Scientist: Which surface does this antibody Fv cover?

Colleague: A largely helical face of a type II toxin-antitoxin system RelE/ParE family toxin from Pseudonocardiales, plus neighbouring strands and a loop. All structures and outcomes here are computed, not measured.

Scientist: The target sequence is: MTYKIEVDPEARDQIRGLPPALLNALGEVMSMLELTPWHGAPFVAANPDGSVRQIVFGHGGTTVVVYMILEHQLRVDVLKVMWVG

The starting design is: VH: QVQLVQSGAEVKKPGSSVKVSCKASGGSSNFIAISWVRQAPGQGLEWMGWIWLFVGITNYAQKFQGRVIITADESSNTAYMELNSLKSEDTAVYYCAKLSGYRDSSFGFDGPSAFSIWGQGTMVTVSS VL: DIVLTQTPLSLPVSLGDQASISCRSSQSLLDSDGDTYLHWYLQKPGQSPKLLIYKVSKRESGVPDRFSGSGSGTDFTLKISRVEAEDLGVYFCSQTTEDLSTTFGAGTKLELK

Co-folded model of the target and the binder:
């Protein structure tokens, strides 16, 4: 069972700004989102079961993917990809 | 598991162009980098460049800068390599390959950061 | 540009021999993250290359333990403890940079005497 990934326009633009090594790492993150999107941490800590999740990656934790799980549609919407670098 | 299937063999005349396709299927096909690597008969491997399929970002080897154009069709998960102004020394098998993801300790994925998946190769023969 | 120099270019062996193939880099391959992105491939006649060893010494899934990789900095070695017929072909070392560009060595042909 796999989730369909949709990438919001803002996130798509942010992805274009990533250096190559982080683009490659993002590919691994996207693979995880297709299979086990609930593995990500809650975006709002006070809402641990919330459908808006985040994953931190990159050397030194420099990159964050924020996404929303639409469980009933088996879909993940990638909302933001933020890189500090 | 991602699989890479390439277009068929081509015979070309000097001065013409060739465009080889590489279709990715399975897994997270959209979010991968595809490299192009060629091998002349009896020779070693030459990396030509890569494309990240999702947004079409490319990087080219200096030797091929200006002669090679790597493109992608996101809707079909297909990468293309076009080589212009063909010469007889461009006779080679052209491979596409997927570089496995770059792993770092903060995320915990284990990737080889090497070409773990290869297409079947496309023979391009340039003869007068 | 990083240059990888393989020696020997041709390595005749008898089945059961130990084989050793060298790859030397024009500059250190130690990355700032502490890893070394030096890999080994085997290409059998008429086939695509196949990954054997990644990051110096790590065996790809399904690769027999008679294959081992070692080295650091600029000097790397692939060893086969007991050559079998299925091991014959051309061995390539490669390195990958942070921008994911790649360089290959010229190859070492492992062949029967």
């Amino acid at each position: 069972m796999t989730y369909k990934i949709e990438v919001d326009p803002e996130a798509r633009d942010q992805i274009r700004g990533l250096p190559p090594a982080l683009l490659n790492a993002l590919g691994e993150v996207m693979s995880m989102l297709e299979l086990t999107p609930w593995h990500g941490a809650p975006f709002v800590a006070a809402n641990p079961d919330g459908s808006v999740r985040q994953i931190v990656f990159g050397h030194g934790g420099t990159t964050v993917v924020v996404y929303m799980i639409l469980e009933h549609q088996l879909r993940v919407d990638v909302l933001k990809v933020m890189w500090v670098g | 598991q991602v699989q890479l299937v390439q277009s068929g063999a081509e015979v070309k005349k000097p001065g013409s162009s060739v465009k080889v396709s590489c279709k990715a299927s399975g897994g997270s096909s959209n979010f991968i980098a595809i490299s192009w690597v060629r091998q002349a008969p009896g020779q070693g491997l030459e990396w030509m460049g890569w494309i990240w399929l999702f947004v079409g970002i490319t990087n080219y080897a200096q030797k091929f800068q200006g002669r090679v154009i790597i493109t992608a069709d996101e809707s079909s998960n297909t990468a293309y390599m076009e080589l212009n102004s063909l010469k007889s020394e461009d006779t080679a098998v052209y491979y596409c390959a997927k570089l496995s993801g770059y792993r770092d300790s903060s995320f915990g994925f284990d990737g080889p950061s090497a070409f773990s998946i290869w297409g079947q190769g496309t023979m391009v023969t340039v003869s007068s | 540009d990083i240059v990888l120099t393989q020696t020997p270019l041709s390595l005749p062996v008898s089945l059961g021999d130990q084989a050793s193939i060298s790859c030397r880099s024009s500059q250190s391959l130690l990355d700032s993250d502490g890893d070394t992105y030096l890999h080994w491939y085997l290409q059998k006649p008429g086939q695509s290359p196949k990954l054997l060893i990644y990051k110096v010494s790590k065996r790809e899934s399904g690769v027999p333990d008679r294959f081992s990789g070692s080295g650091s900095g600029t000097d790397f070695t692939l060893k086969i403890s007991r050559v079998e017929a299925e091991d014959l072909g051309v061995y390539f070392c490669s390195q990958t940079t942070e921008d994911l560009s790649t360089t290959f060595g010229a190859g070492t042909k492992l062949e029967l005497k």

Colleague: Numbering is sequential along each chain. Binder residues are marked heavy or light; the rest are the target's.

Scientist: In the first trial, would heavy Ala33 to Ile and heavy Gly108 to Tyr tighten or loosen the grip?

Colleague: Tighten it, the predictions say, so both carry forward. Heavy Ile33 reaches Leu23 and Asn24, where alanine had no steady contact, plausibly filling a gap. Heavy Tyr108 finds no lasting partner, but the pose shifts, so credit is uncertain.

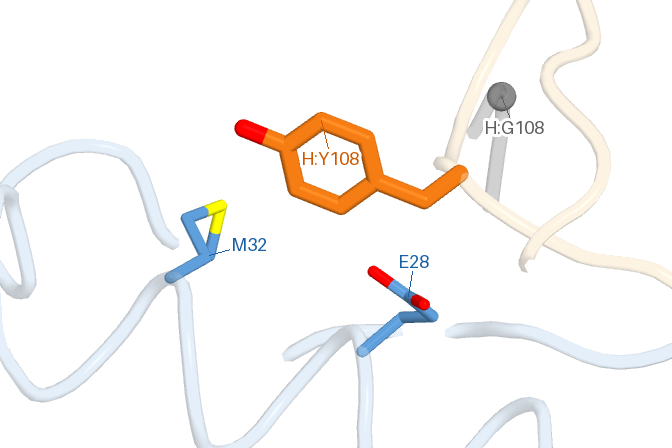
Heavy Gly108 to Tyr near Glu28 and Met32, the old binder overlaid on the new pose, with old in gray, new in orange and target in blue. Each close-up shows one of several predicted models, with close polar atoms joined by dashes; some don't hold up in repeat predictions, and the text doesn't count them.

Scientist: Against that best design so far, how do heavy Phe31 to Leu, Ile33 to Tyr, Phe54 to Tyr and Phe107 to Gly look?

Colleague: Poor; predicted binding deteriorates. The pose moves, heavy Leu31 loses Ile5 and Gly27, heavy Tyr33 leaves Leu23 and Asn24, and heavy Gly107 loses Ile55. Heavy Tyr54 adds hydrogen bonds to Glu6 and Arg12, apparently too little compensation.

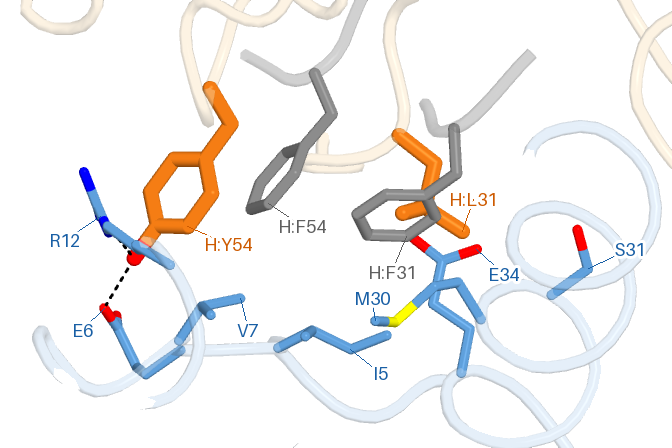
Heavy Phe31 to Leu and Phe54 to Tyr, with Ile5, Glu6, Arg12 and Met30.

Scientist: What do heavy Phe31 to Ile, Tyr108 to Leu and Phe109 to Trp do, with light Leu100 to Val?

Colleague: They greatly weaken predicted binding. Heavy Phe31 lay against Ile5 and Met30, heavy Phe109 against Ala25 and Glu28, and light Leu100 against Pro20 and Ala21. The variant has no reliable pose, so contacts can't explain it.

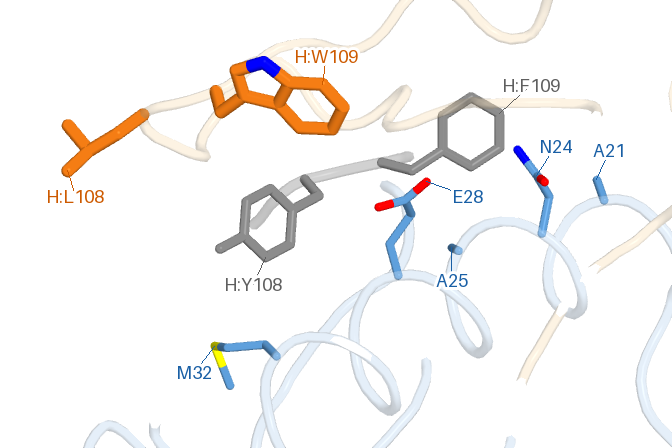
Heavy Phe109 to Trp and Tyr108 to Leu, overlaid on the earlier pose near Ala25, Glu28 and Met32.

Scientist: Would heavy Ile57 to Trp and light Asp33 to Gly tighten or loosen the grip?

Colleague: Loosen it, as modelled. Heavy Trp57 adds Ile15 and Arg16 to its Leu23 contact, but light Gly33 loses the backbone hydrogen bond and most packing with His59. That loss may outweigh the larger ring's reach.

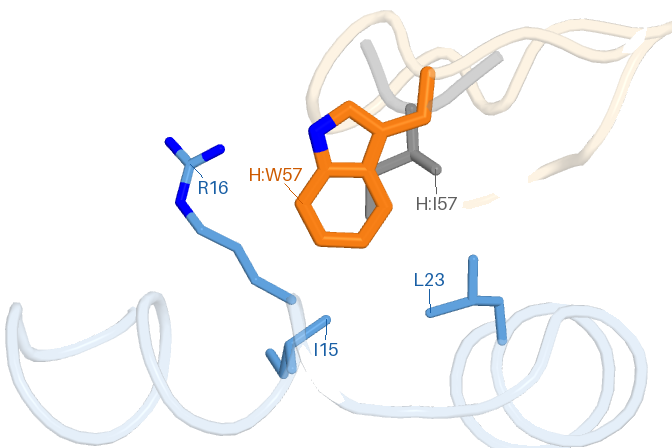
Heavy Ile57 to Trp, with Ile15, Arg16 and Leu23.

Scientist: How do heavy Ser28 to Pro and light Leu100 to Glu look?

Colleague: Unfavorable; computed binding drops. Proline, lacking an amide hydrogen, still rests on Ser31 but loses the backbone hydrogen bond to it. Light Glu100 only grazes Pro20 and Ala21, nonpolar residues that offer a charge little.

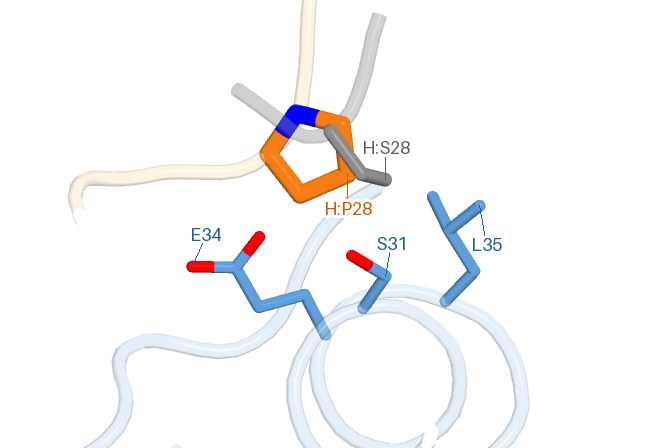
Heavy Ser28 to Pro, with Ser31 and Glu34.

Scientist: What do heavy Phe54 to Leu and light Leu100 to Gly do?

Colleague: They weaken predicted binding sharply. Heavy Leu54 keeps Met30 but loses Val7 and Arg12, while light Gly100 gives up Pro20 and Ala21. Shrinking both probably leaves nonpolar surface uncovered.

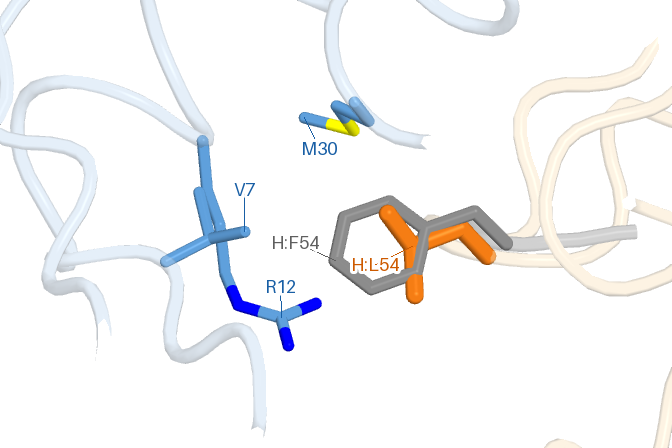
Heavy Phe54 to Leu, with Val7, Arg12 and Met30.

Scientist: Would heavy Phe31 to Ser and light Asp33 to Gln tighten or loosen things?

Colleague: The modelled grip loosens greatly, and no trustworthy pose emerges. Light Asp33 held His59, and serine presumably cannot replace a ring spanning Ile5, Gly27, Met30 and Glu34.

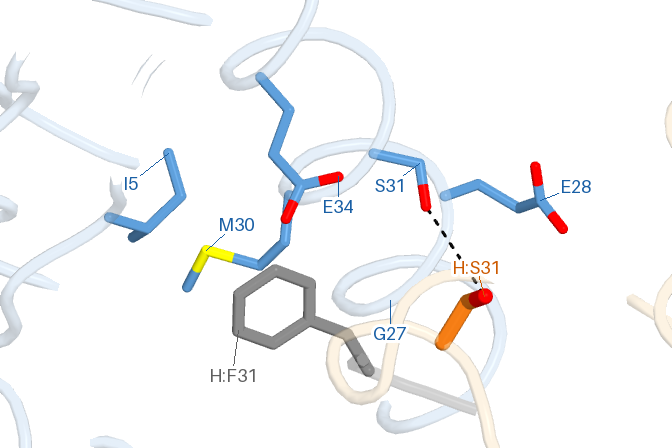
Heavy Phe31 to Ser, with Ile5, Gly27, Met30 and Glu34.

Scientist: How about heavy Ser28 to Gln, Asn30 to His, Phe31 to Asn and Phe107 to Ile?

Colleague: Very poor; predicted binding falls steeply. Heavy Gln28 and heavy His30 lose their predecessors' hydrogen bonds to Ser31 and Glu34, and heavy Ile107 leaves Ile55. Heavy Asn31 bonds to Ser31 but abandons the ring's hydrophobic packing, probably a costly exchange.

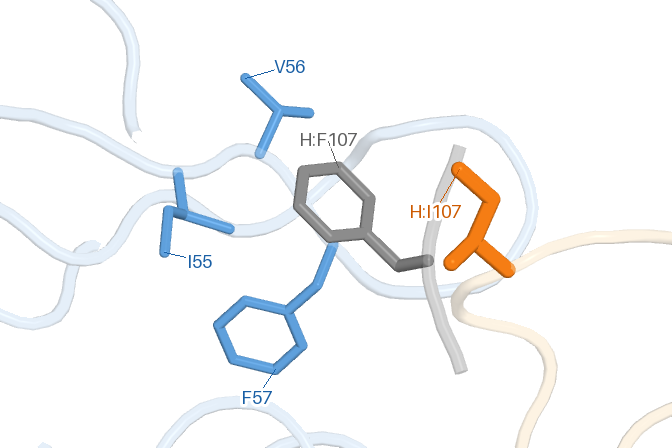
Heavy Phe107 to Ile, with Ile55, Val56 and Phe57.

Scientist: What do heavy Leu99 to Gly and Asp110 to Asn do?

Colleague: They weaken computed binding a great deal. Heavy Gly99 scarcely reaches Asn24, which leucine covered. Heavy Asn110 stays against His59 but loses the hydrogen bond to its backbone. Glycine's flexibility might also unsettle the binder's loop.

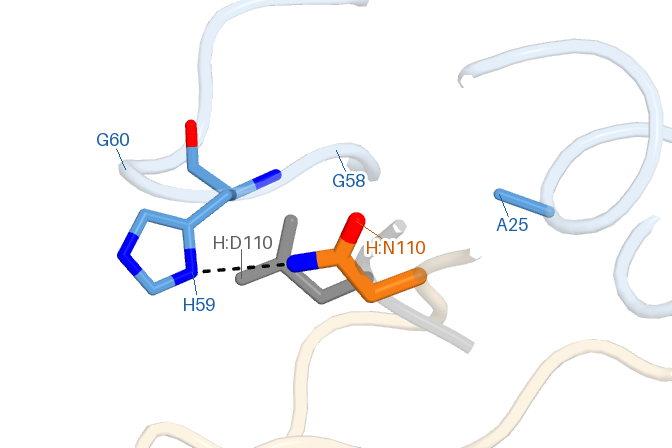
Heavy Asp110 to Asn, with Gly58 and His59.

Scientist: Would heavy Trp52 to Phe and Gly101 to Ala tighten or loosen the grip?

Colleague: Tighten it greatly, by prediction, making this the best design so far. Heavy Phe52 keeps Leu23 but drops Ile15, Leu26 and Met30. Heavy Ala101 trades a backbone hydrogen bond with Glu28 for packing on Asn24. Meanwhile heavy Phe31 reaches Val7 and heavy Phe54 reaches Ile15, so perhaps the smaller ring lets its neighbours settle.

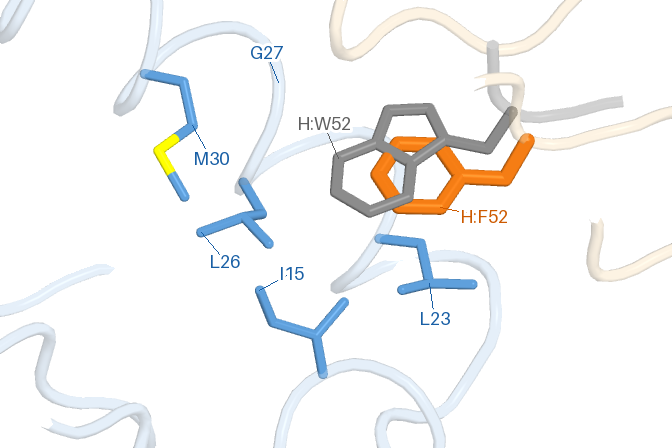
Heavy Trp52 to Phe, with Ile15, Leu23, Leu26 and Met30.

Scientist: From there, how do heavy Phe109 to Leu and light Leu100 to Gln look?

Colleague: Poor; expected binding declines. Heavy Leu109 leaves Ala25, Glu28 and Val29. Light Gln100 stays on Pro20 and bonds to its backbone, yet other contacts with Leu23 and Asn24 disappear, which may matter more.

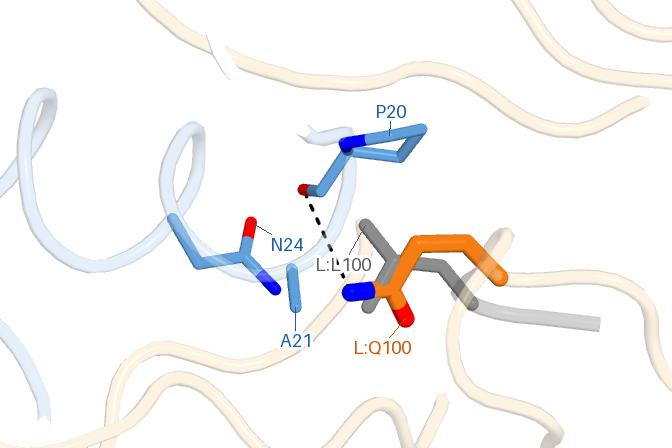
Light Leu100 to Gln, with Pro20, Ala21 and Asn24.

Scientist: What do heavy Phe107 to Asn and Phe109 to Gln do?

Colleague: Nothing notable; predicted binding holds steady, and neither is kept. Heavy Asn107 loses Val56 and Gly61, and heavy Gln109 merely brushes Ala25, Gly58 and His59. Both rings seem dispensable, which casts suspicion on the previous trial's light-chain edit.

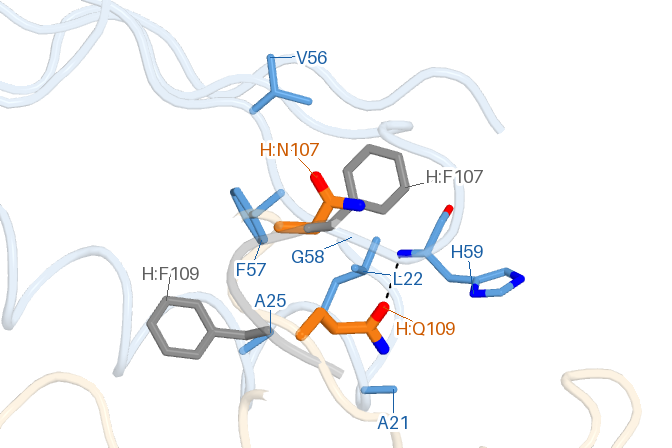
Heavy Phe109 to Gln and Phe107 to Asn, with Ala25, Val56, Gly58 and His59.

Scientist: Would heavy Phe31 to Leu, Ile57 to Pro and Phe107 to Trp, with light Asp33 to Glu, tighten or loosen the grip?

Colleague: Loosen it severely, as modelled. Heavy Leu31 retains Met30 but loses Ile5 and Val7, and heavy Pro57 loses Arg16 and nearly Leu23. Heavy Trp107 moves to Met32, and light Glu33 gains a hydrogen bond to His59. The lost packing likely dominates.

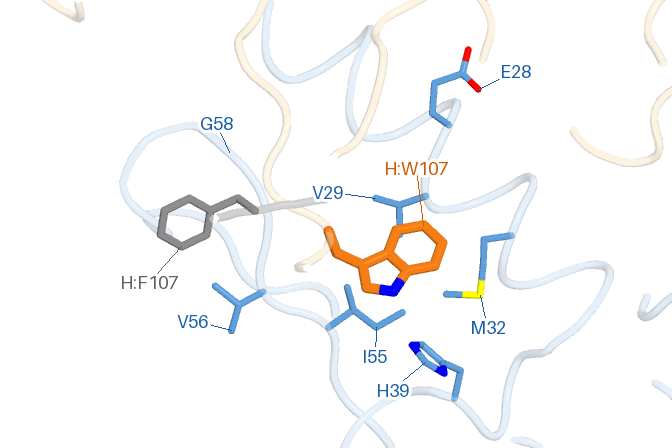
Heavy Phe107 to Trp, with Met32, Ile55 and Val56.

Scientist: How do heavy Ser28 to Gly and Tyr108 to Trp look?

Colleague: Unremarkable, with predicted binding about unchanged, so neither is kept. Heavy Gly28 still bonds to Glu34, through its backbone, and heavy Trp108 meets Phe57 as tyrosine did.

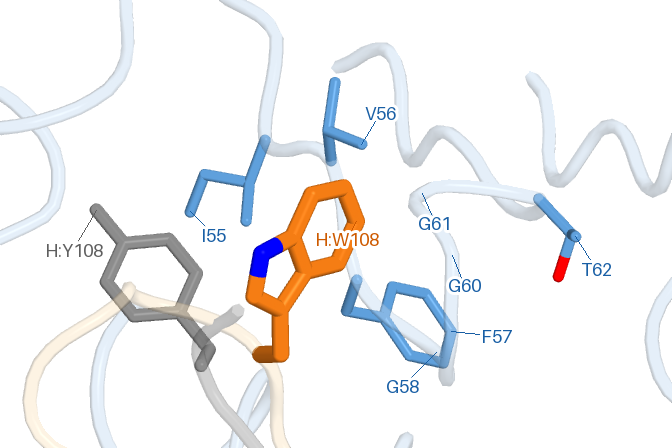
Heavy Tyr108 to Trp, with Val56, Phe57 and Gly58.

Scientist: What do heavy Ser29 to Lys and Val55 to Leu do, with light Asp33 to Asn and Asp35 to Asn?

Colleague: They strengthen predicted binding, and all carry forward. The longer heavy Leu55 adds Ile15 to its Arg16 contact, and light Asn33 gains a backbone hydrogen bond to His59. Light Asn35 just skims His59, and heavy Lys29 has no steady partner. Removing negative charge might also help near the target's glutamates, but no edit is isolated.

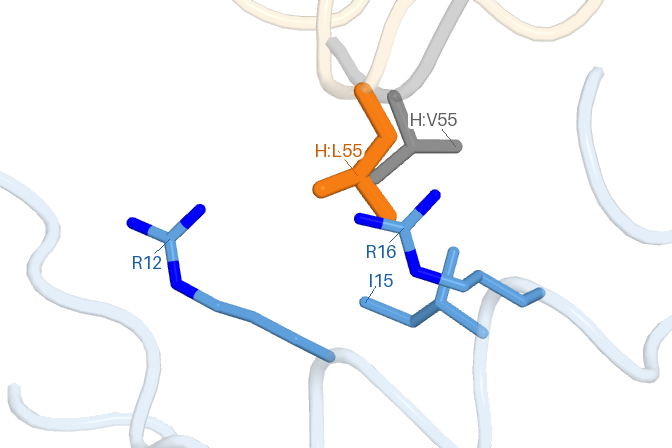
Heavy Val55 to Leu, with Arg12, Ile15 and Arg16.

Scientist: Would heavy Phe107 to Leu and Pro112 to Tyr tighten or loosen that grip?

Colleague: Neither, likely, so the best design so far stands. Heavy Leu107 withdraws from Gly60 and Gly61, and heavy Tyr112 loses Ala21. These contacts appear to contribute little to predicted binding.

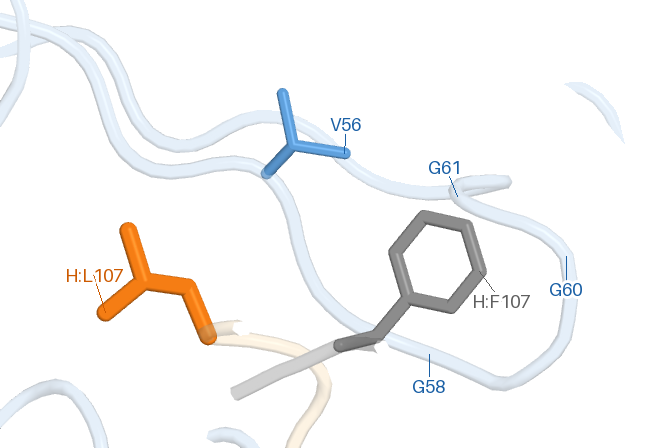
Heavy Phe107 to Leu, with Val56, Gly60 and Gly61.

Scientist: How do heavy Phe31 to Leu, Trp50 to Val, Ser100 to Tyr and Asp110 to Glu look?

Colleague: Very poor; computed binding plunges. The pose shifts, heavy Leu31 loses Ile5, Val7 and Met30, and heavy Val50 loses Pro20 and Leu23. Heavy Tyr100 forfeits the backbone hydrogen bond to Asn24, and heavy Glu110 holds nothing. Removing both rings plausibly unseats the binder.

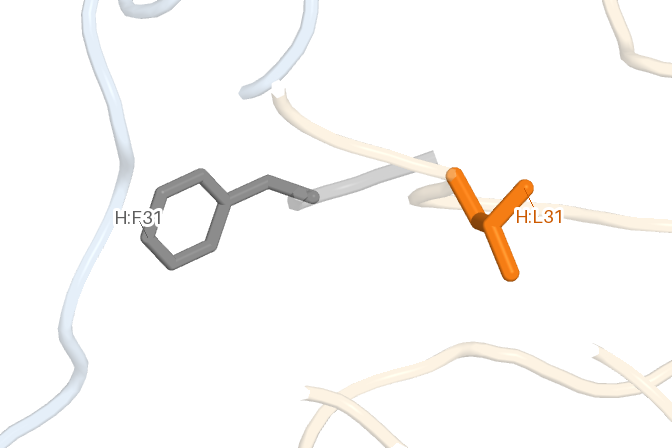
Heavy Phe31 to Leu, the old binder overlaid on the new pose, with no target residue close enough to draw.

Scientist: Which design is best overall?

Colleague: The one carrying heavy Lys29, Ile33, Phe52, Leu55, Ala101 and Tyr108, with light Asn33 and Asn35. It is predicted to bind far better than the start, with a confidently modelled interface.

Its sequence is: VH: QVQLVQSGAEVKKPGSSVKVSCKASGGSKNFIIISWVRQAPGQGLEWMGWIFLFLGITNYAQKFQGRVIITADESSNTAYMELNSLKSEDTAVYYCAKLSAYRDSSFYFDGPSAFSIWGQGTMVTVSS VL: DIVLTQTPLSLPVSLGDQASISCRSSQSLLDSNGNTYLHWYLQKPGQSPKLLIYKVSKRESGVPDRFSGSGSGTDFTLKISRVEAEDLGVYFCSQTTEDLSTTFGAGTKLELK

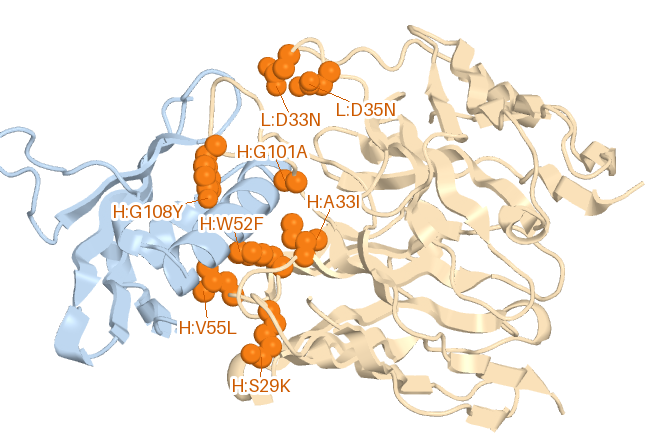
The final complex, target pale blue and binder pale orange, with side chains that differ from the start as orange spheres.

Scientist: So what does this target want?

Colleague: The predictions favor well-fitted hydrophobic side chains: heavy Phe31 on Ile5, Val7 and Met30, heavy Phe54 on Val7 and Arg12, and light Leu100 on Pro20. Every variant replacing one of these fared worse, though always alongside other edits.

Around Leu23 and Asn24, they favor heavy Ile33, Trp50, Phe52, Ile57, Leu99 and Ala101, with heavy Leu55 reaching Ile15. Polar partners suit the edges: heavy Ser28 and Asn30 at Glu34, heavy Lys98 at Glu28, and light Asn33 at His59. Heavy positions 107 to 109 seem more tolerant.

They argue against shrinking the central anchors, trading their packing for hydrogen bonds, or assuming that a bigger ring fits better.